The target was a bacterial DUF433 domain-containing protein. Its binding site was mostly helical, running from a patch in the N-terminal half, along a long helix, to a leucine-rich stretch near the C-terminus.

Target sequence: MSTVAQSHIRLDENRVAWIDDTRVKVIEIAVDKIAHGCSPEEMHFQYPHLSLAQIHAALTYYYDHQDEFDAEIARQLQDVKNLRAASQGTPLHNRLRSLGLIK

The starting design was a 90-residue helical minibinder: SESYAEAMIRVFVEELEATDDPDDMAKEIINILLDLFEEAKEEENEKERKRLIKDIKKILKVLKRLMDKLGVGPTVRVAYNRLKAEVEKQ

All structures and binding changes came from a computer model's assessment of predicted interfaces, and none was measured.

At the start, binder helix 1 lay against target L92, R95, L96 and L101. Helix 2 shared that surface and reached target L77, K81 and R84 on the long helix. Helix 4 spanned the long helix and the patch around target I34, A35 and H36. Each trial mutated the baseline, meaning the best design up to that point.

Trial 1 combined E14H and A85Q, and gave a large predicted loss. In the baseline, binder E14 on helix 1 formed a salt bridge with target R95, and binder A85 on helix 4 sat against target I34 and A35. The variant could not be placed reliably, so its contacts were unknown. Losing the charge pair or crowding the alanine's space could each have contributed.

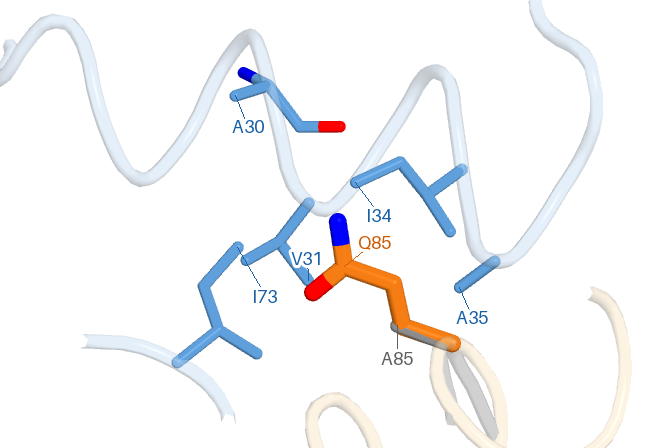
A85Q is laid onto the baseline pose near target I34 and A35, with the old side chain gray, the new one orange and target residues blue. In every panel, a dashed line is a polar contact in that particular model; the text counts only contacts that most of the models share.

With K84F in trial 2, predicted affinity fell. The helix 4 lysine had touched target A35 and hydrogen-bonded to its backbone. Phenylalanine kept the contact, but its side chain has no donor for that bond, a likely part of the cost. Binder R82 also lost target E28 and V31, and binder A79 lost target V80. The starting design remained the baseline.

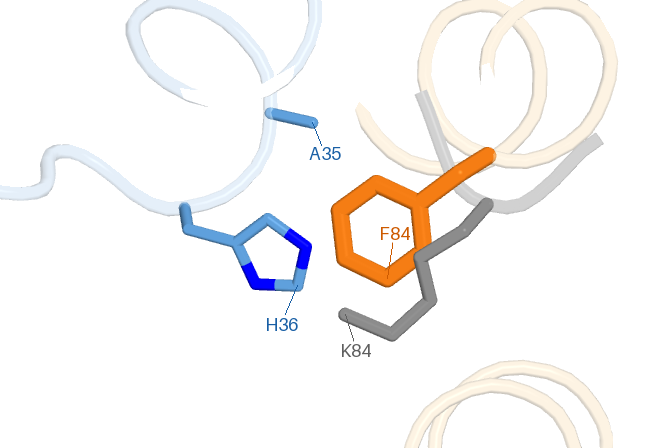
K84F is shown beside target A35 and H36.

Trial 3 made K89L, and predicted affinity rose. On helix 4, the lysine had rested against target I34 and formed a salt bridge with target D70. Leucine touched both without the charge pair. Exposed salt bridges often contribute little, so a more hydrophobic neighbor for I34 may have been worth the exchange. K89L was carried forward.

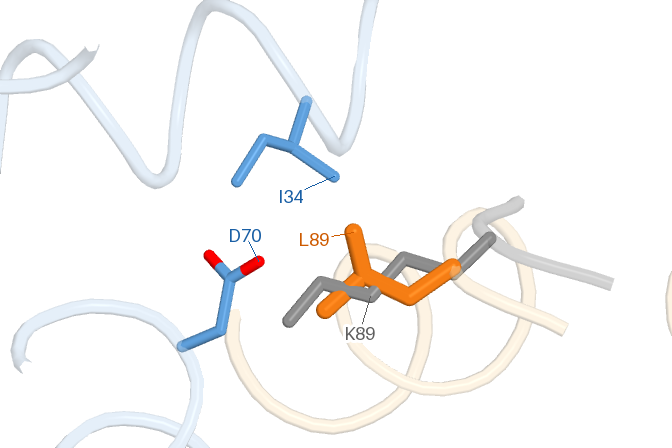
K89L is shown with target I34 and D70.

In trial 4, F12I with E88L made predicted affinity much lower. Binder F12 on helix 1 had lain against target L92 and L96, whereas binder E88 on helix 4 only grazed target I34. No dependable pose emerged for the variant. Removing an aromatic ring from the leucine surface was a plausible cause, though the two mutations were not separated.

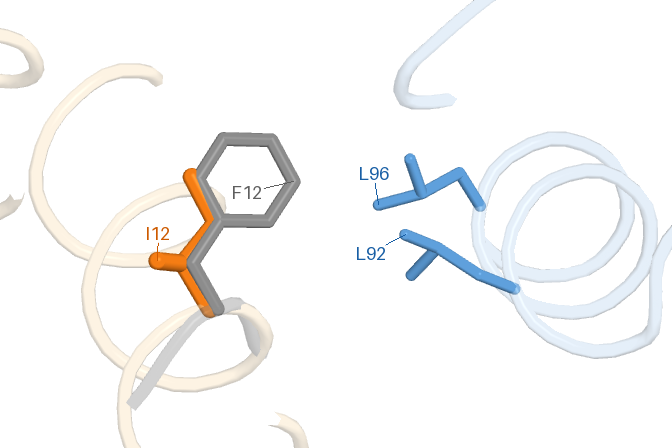
F12I is overlaid on the baseline pose beside target L92 and L96.

Trial 5 paired K27M with A79N for a predicted gain. On helix 2, methionine settled against target R84, which the lysine had hardly reached, perhaps helped by removing a positive charge near the arginine. On helix 4, asparagine made fuller contact with target V80 than alanine had. Binder D24 also gained a salt bridge and a backbone hydrogen bond with target R84. Either mutation could have been responsible, and both were kept.

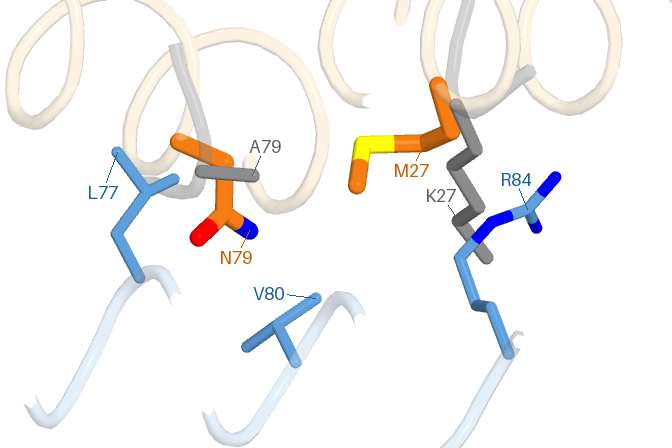
A79N and K27M appear with target L77, V80 and R84.

Y4R and F12M, both on helix 1, decreased predicted affinity in trial 6. Arginine preserved the tyrosine's contact with target L101 and the hydrogen bond to its backbone. Methionine, however, found no consistent partner where phenylalanine had covered target L92 and L96. That pointed to binder position 12 without isolating it.

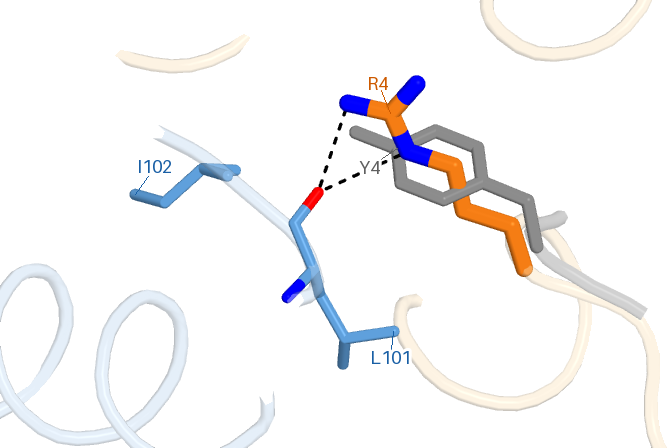
Y4R is shown next to target L101 and I102.

Trial 7 introduced Y4Q and V11A, and predicted affinity was lower. Glutamine still touched target L101 but lost the backbone hydrogen bond, while alanine only brushed target R95 and L96, where valine had fitted closely. Both mutations thinned the contacts of helix 1, which probably accounted for the result.

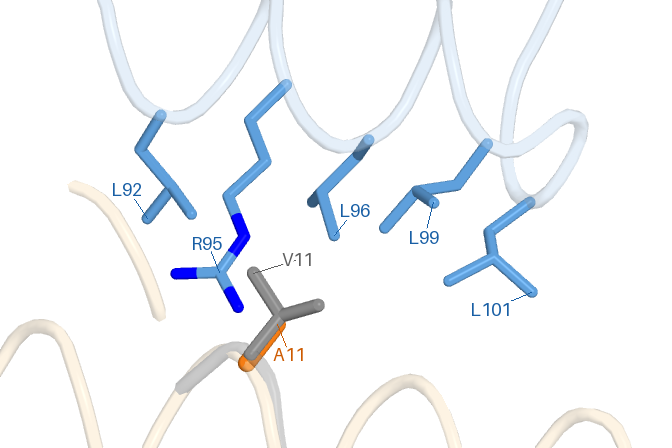
V11A is shown among target L92, R95, L96, L99 and L101.

K64H and R82I came together in trial 8, and predicted affinity increased. Histidine on helix 3 reached target H36, where the lysine had made no lasting contact. Isoleucine on helix 4 stayed against target Q76 and L77, giving up the arginine's hydrogen bond to Q76 and contact with target I73. Binder L34 and F37 gained contacts with target V80 and L77, respectively, suggesting better nonpolar coverage of the long helix. The pair joined the baseline, their separate contributions unknown.

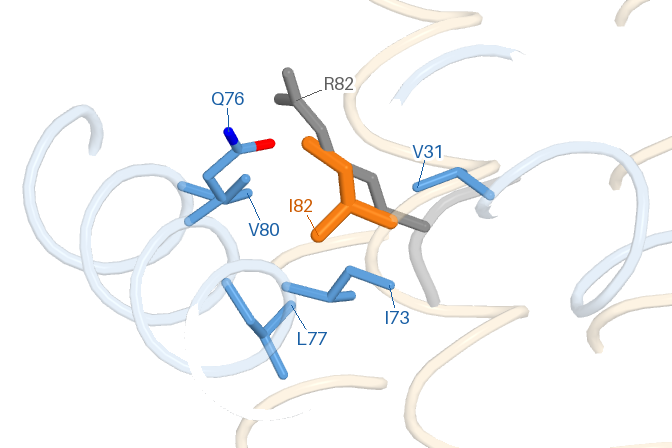
R82I is shown with target V31, I73, Q76, L77 and V80.

In trial 9, E15I and L89S produced a large predicted loss. Isoleucine on helix 1 still touched target L92 but could not replace the glutamate's salt bridge with target R95. Serine on helix 4 lost the leucine's hold on target I34 and D70. Giving up contacts at both ends of the site may have explained the size of the drop.

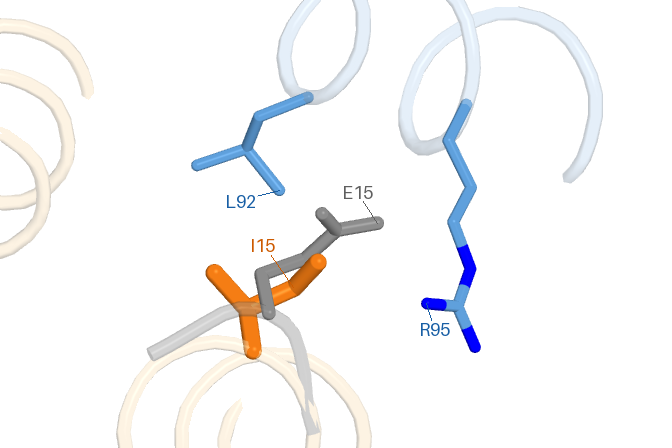
E15I appears beside target L92 and R95.

Trial 10 tested E28M with A85H, and predicted affinity fell sharply. Binder E28 on helix 2 had touched target T90 and L92, and methionine retained only T90. Histidine met target I34 as alanine had, but binder F37 and L83 both lost target L77. A bulkier residue at position 85 may have shifted helix 4, which would also fit trial 1, although neither trial changed it alone.

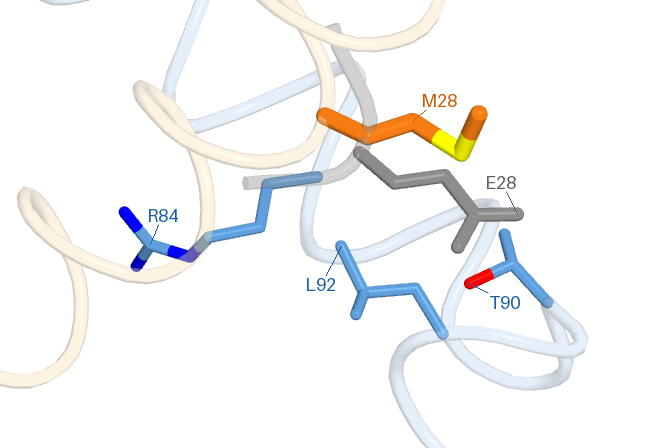
E28M is shown near target R84, T90 and L92.

With F12W and L83W in trial 11, predicted affinity was far lower. Binder F12 had contacted target L92 and L96, and binder L83 on helix 4 had contacted target L77. The variant's position on the target was too uncertain to read contacts from. Tryptophan is hydrophobic but may have been too large for one or both spaces.

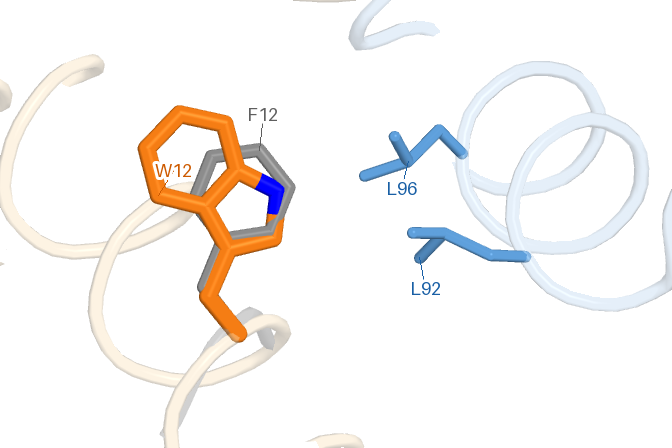
F12W is superimposed on the baseline pose with target L92 and L96.

Trial 12, E14D, left predicted affinity essentially unchanged. The shorter aspartate kept the helix 1 salt bridge to target R95, suggesting that either acid could reach the arginine. The baseline retained E14.

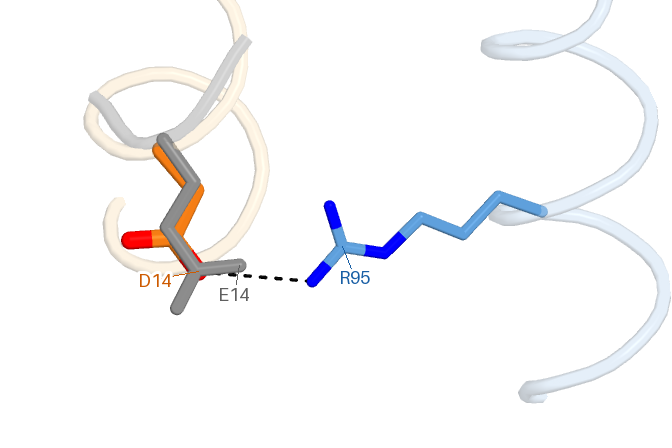
E14D is shown with target R95.

Trial 13 made N31F and D68K, and predicted affinity was higher. On helix 2, asparagine had touched only target R84, whereas phenylalanine spread across target V80, L83, R84 and S87. A broad ring suits such a surface of aliphatic side chains and an arginine's hydrocarbon stem. Binder position 68 on helix 3 had no stable target contact before or after. The ring was thus the likelier contributor, though an effect of the charge reversal could not be excluded. Both were carried forward.

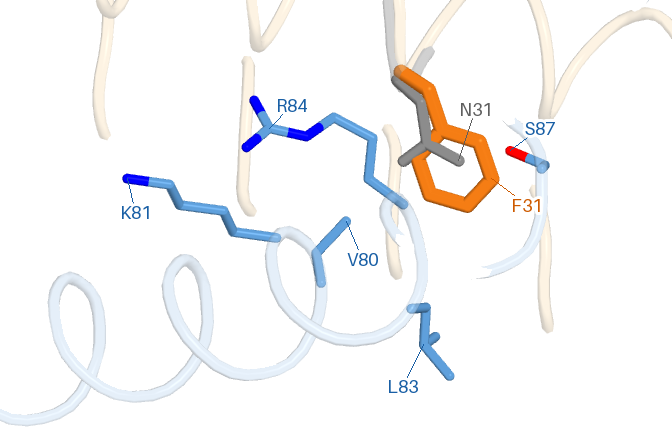
N31F appears among target V80, K81, L83, R84 and S87.

K61R in trial 14 made no appreciable difference to predicted affinity. Neither residue at this helix 3 position engaged the target consistently, and the charge was conserved, so the interface presumably saw little change. The mutation was not adopted.

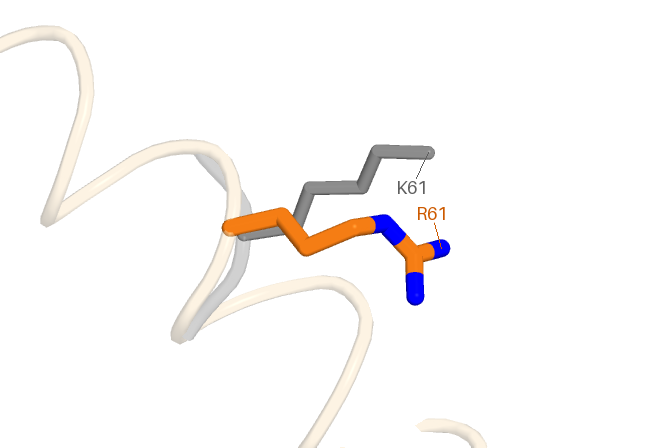
K61R is shown with no target residue close enough to draw.

After E88N in trial 15, predicted affinity stayed about level. The helix 4 glutamate had only skimmed target I34 and A35, while asparagine hydrogen-bonded to their backbone. New hydrogen bonds often just replace bonds to water, which may have happened here. E88 stayed in the baseline.

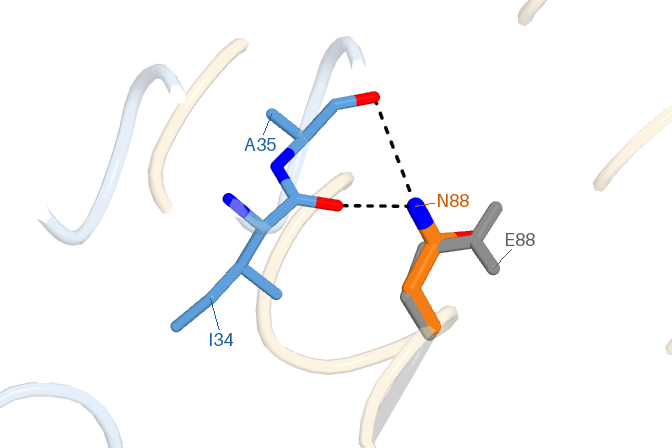
E88N is shown beside target I34 and A35.

Trial 16 tested Y80H, with neither a clear predicted gain nor a loss. The helix 4 tyrosine had leaned on target H36, which histidine scarcely reached. Elsewhere, binder E38 gained a salt bridge with target K81 and binder L34 lost target V80, so the changes may have offset one another. Y80 was retained.

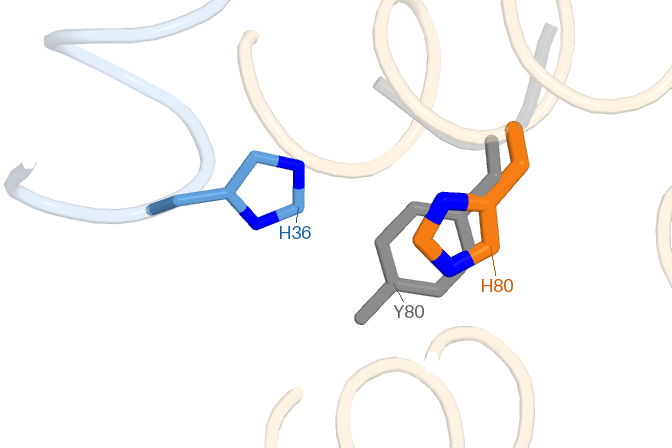
Y80H is shown next to target H36.

The best design was the one from trial 13, carrying K27M, N31F, K64H, D68K, A79N, R82I and K89L. Its predicted affinity was far higher than that of the starting design, and its interface was modelled with confidence.

Final sequence: SESYAEAMIRVFVEELEATDDPDDMAMEIIFILLDLFEEAKEEENEKERKRLIKDIKKILKVLHRLMKKLGVGPTVRVNYNILKAEVELQ

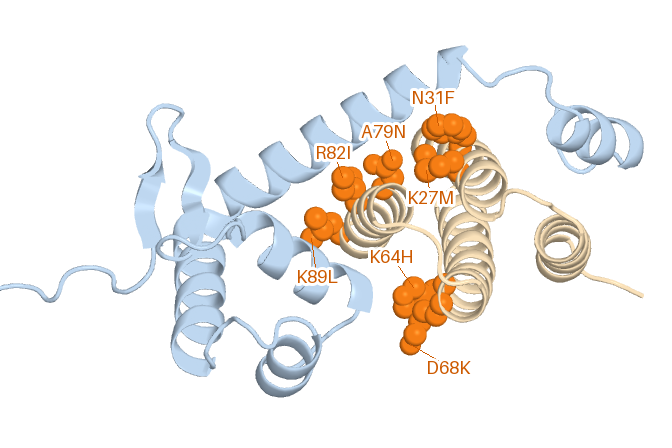
The final complex is shown with the target pale blue, the binder pale orange and the side chains that differ from the start as orange spheres.

Overall, the predictions favored well-fitted nonpolar side chains across the site, supported by a few polar contacts. On the target's L92, L96 and L101 surface, that meant binder Y4, V11, F12 and I32, with acids at binder positions 14 and 15 facing target R95 and binder E28 against target T90. Along the long helix, from target L77 to R84, they favored binder F31, L34, F37, I82 and L83. Around target I34, A35 and H36, they favored leucine at binder position 89, a hydrogen-bond donor at 84 and a small residue at 85, with binder H64, Y80 and N81 meeting H36.

The evidence was most direct for positions 84 and 89, where single mutations moved predicted affinity, while the other preferences rested largely on paired mutations or modelled contacts. Added hydrogen bonds at position 88 brought no predicted benefit. The predictions went against designs that replaced binder F12, enlarged A85, shrank V11 or L89, or gave up a salt bridge to target R95 or the hydrogen bond from binder K84 to the target A35 backbone.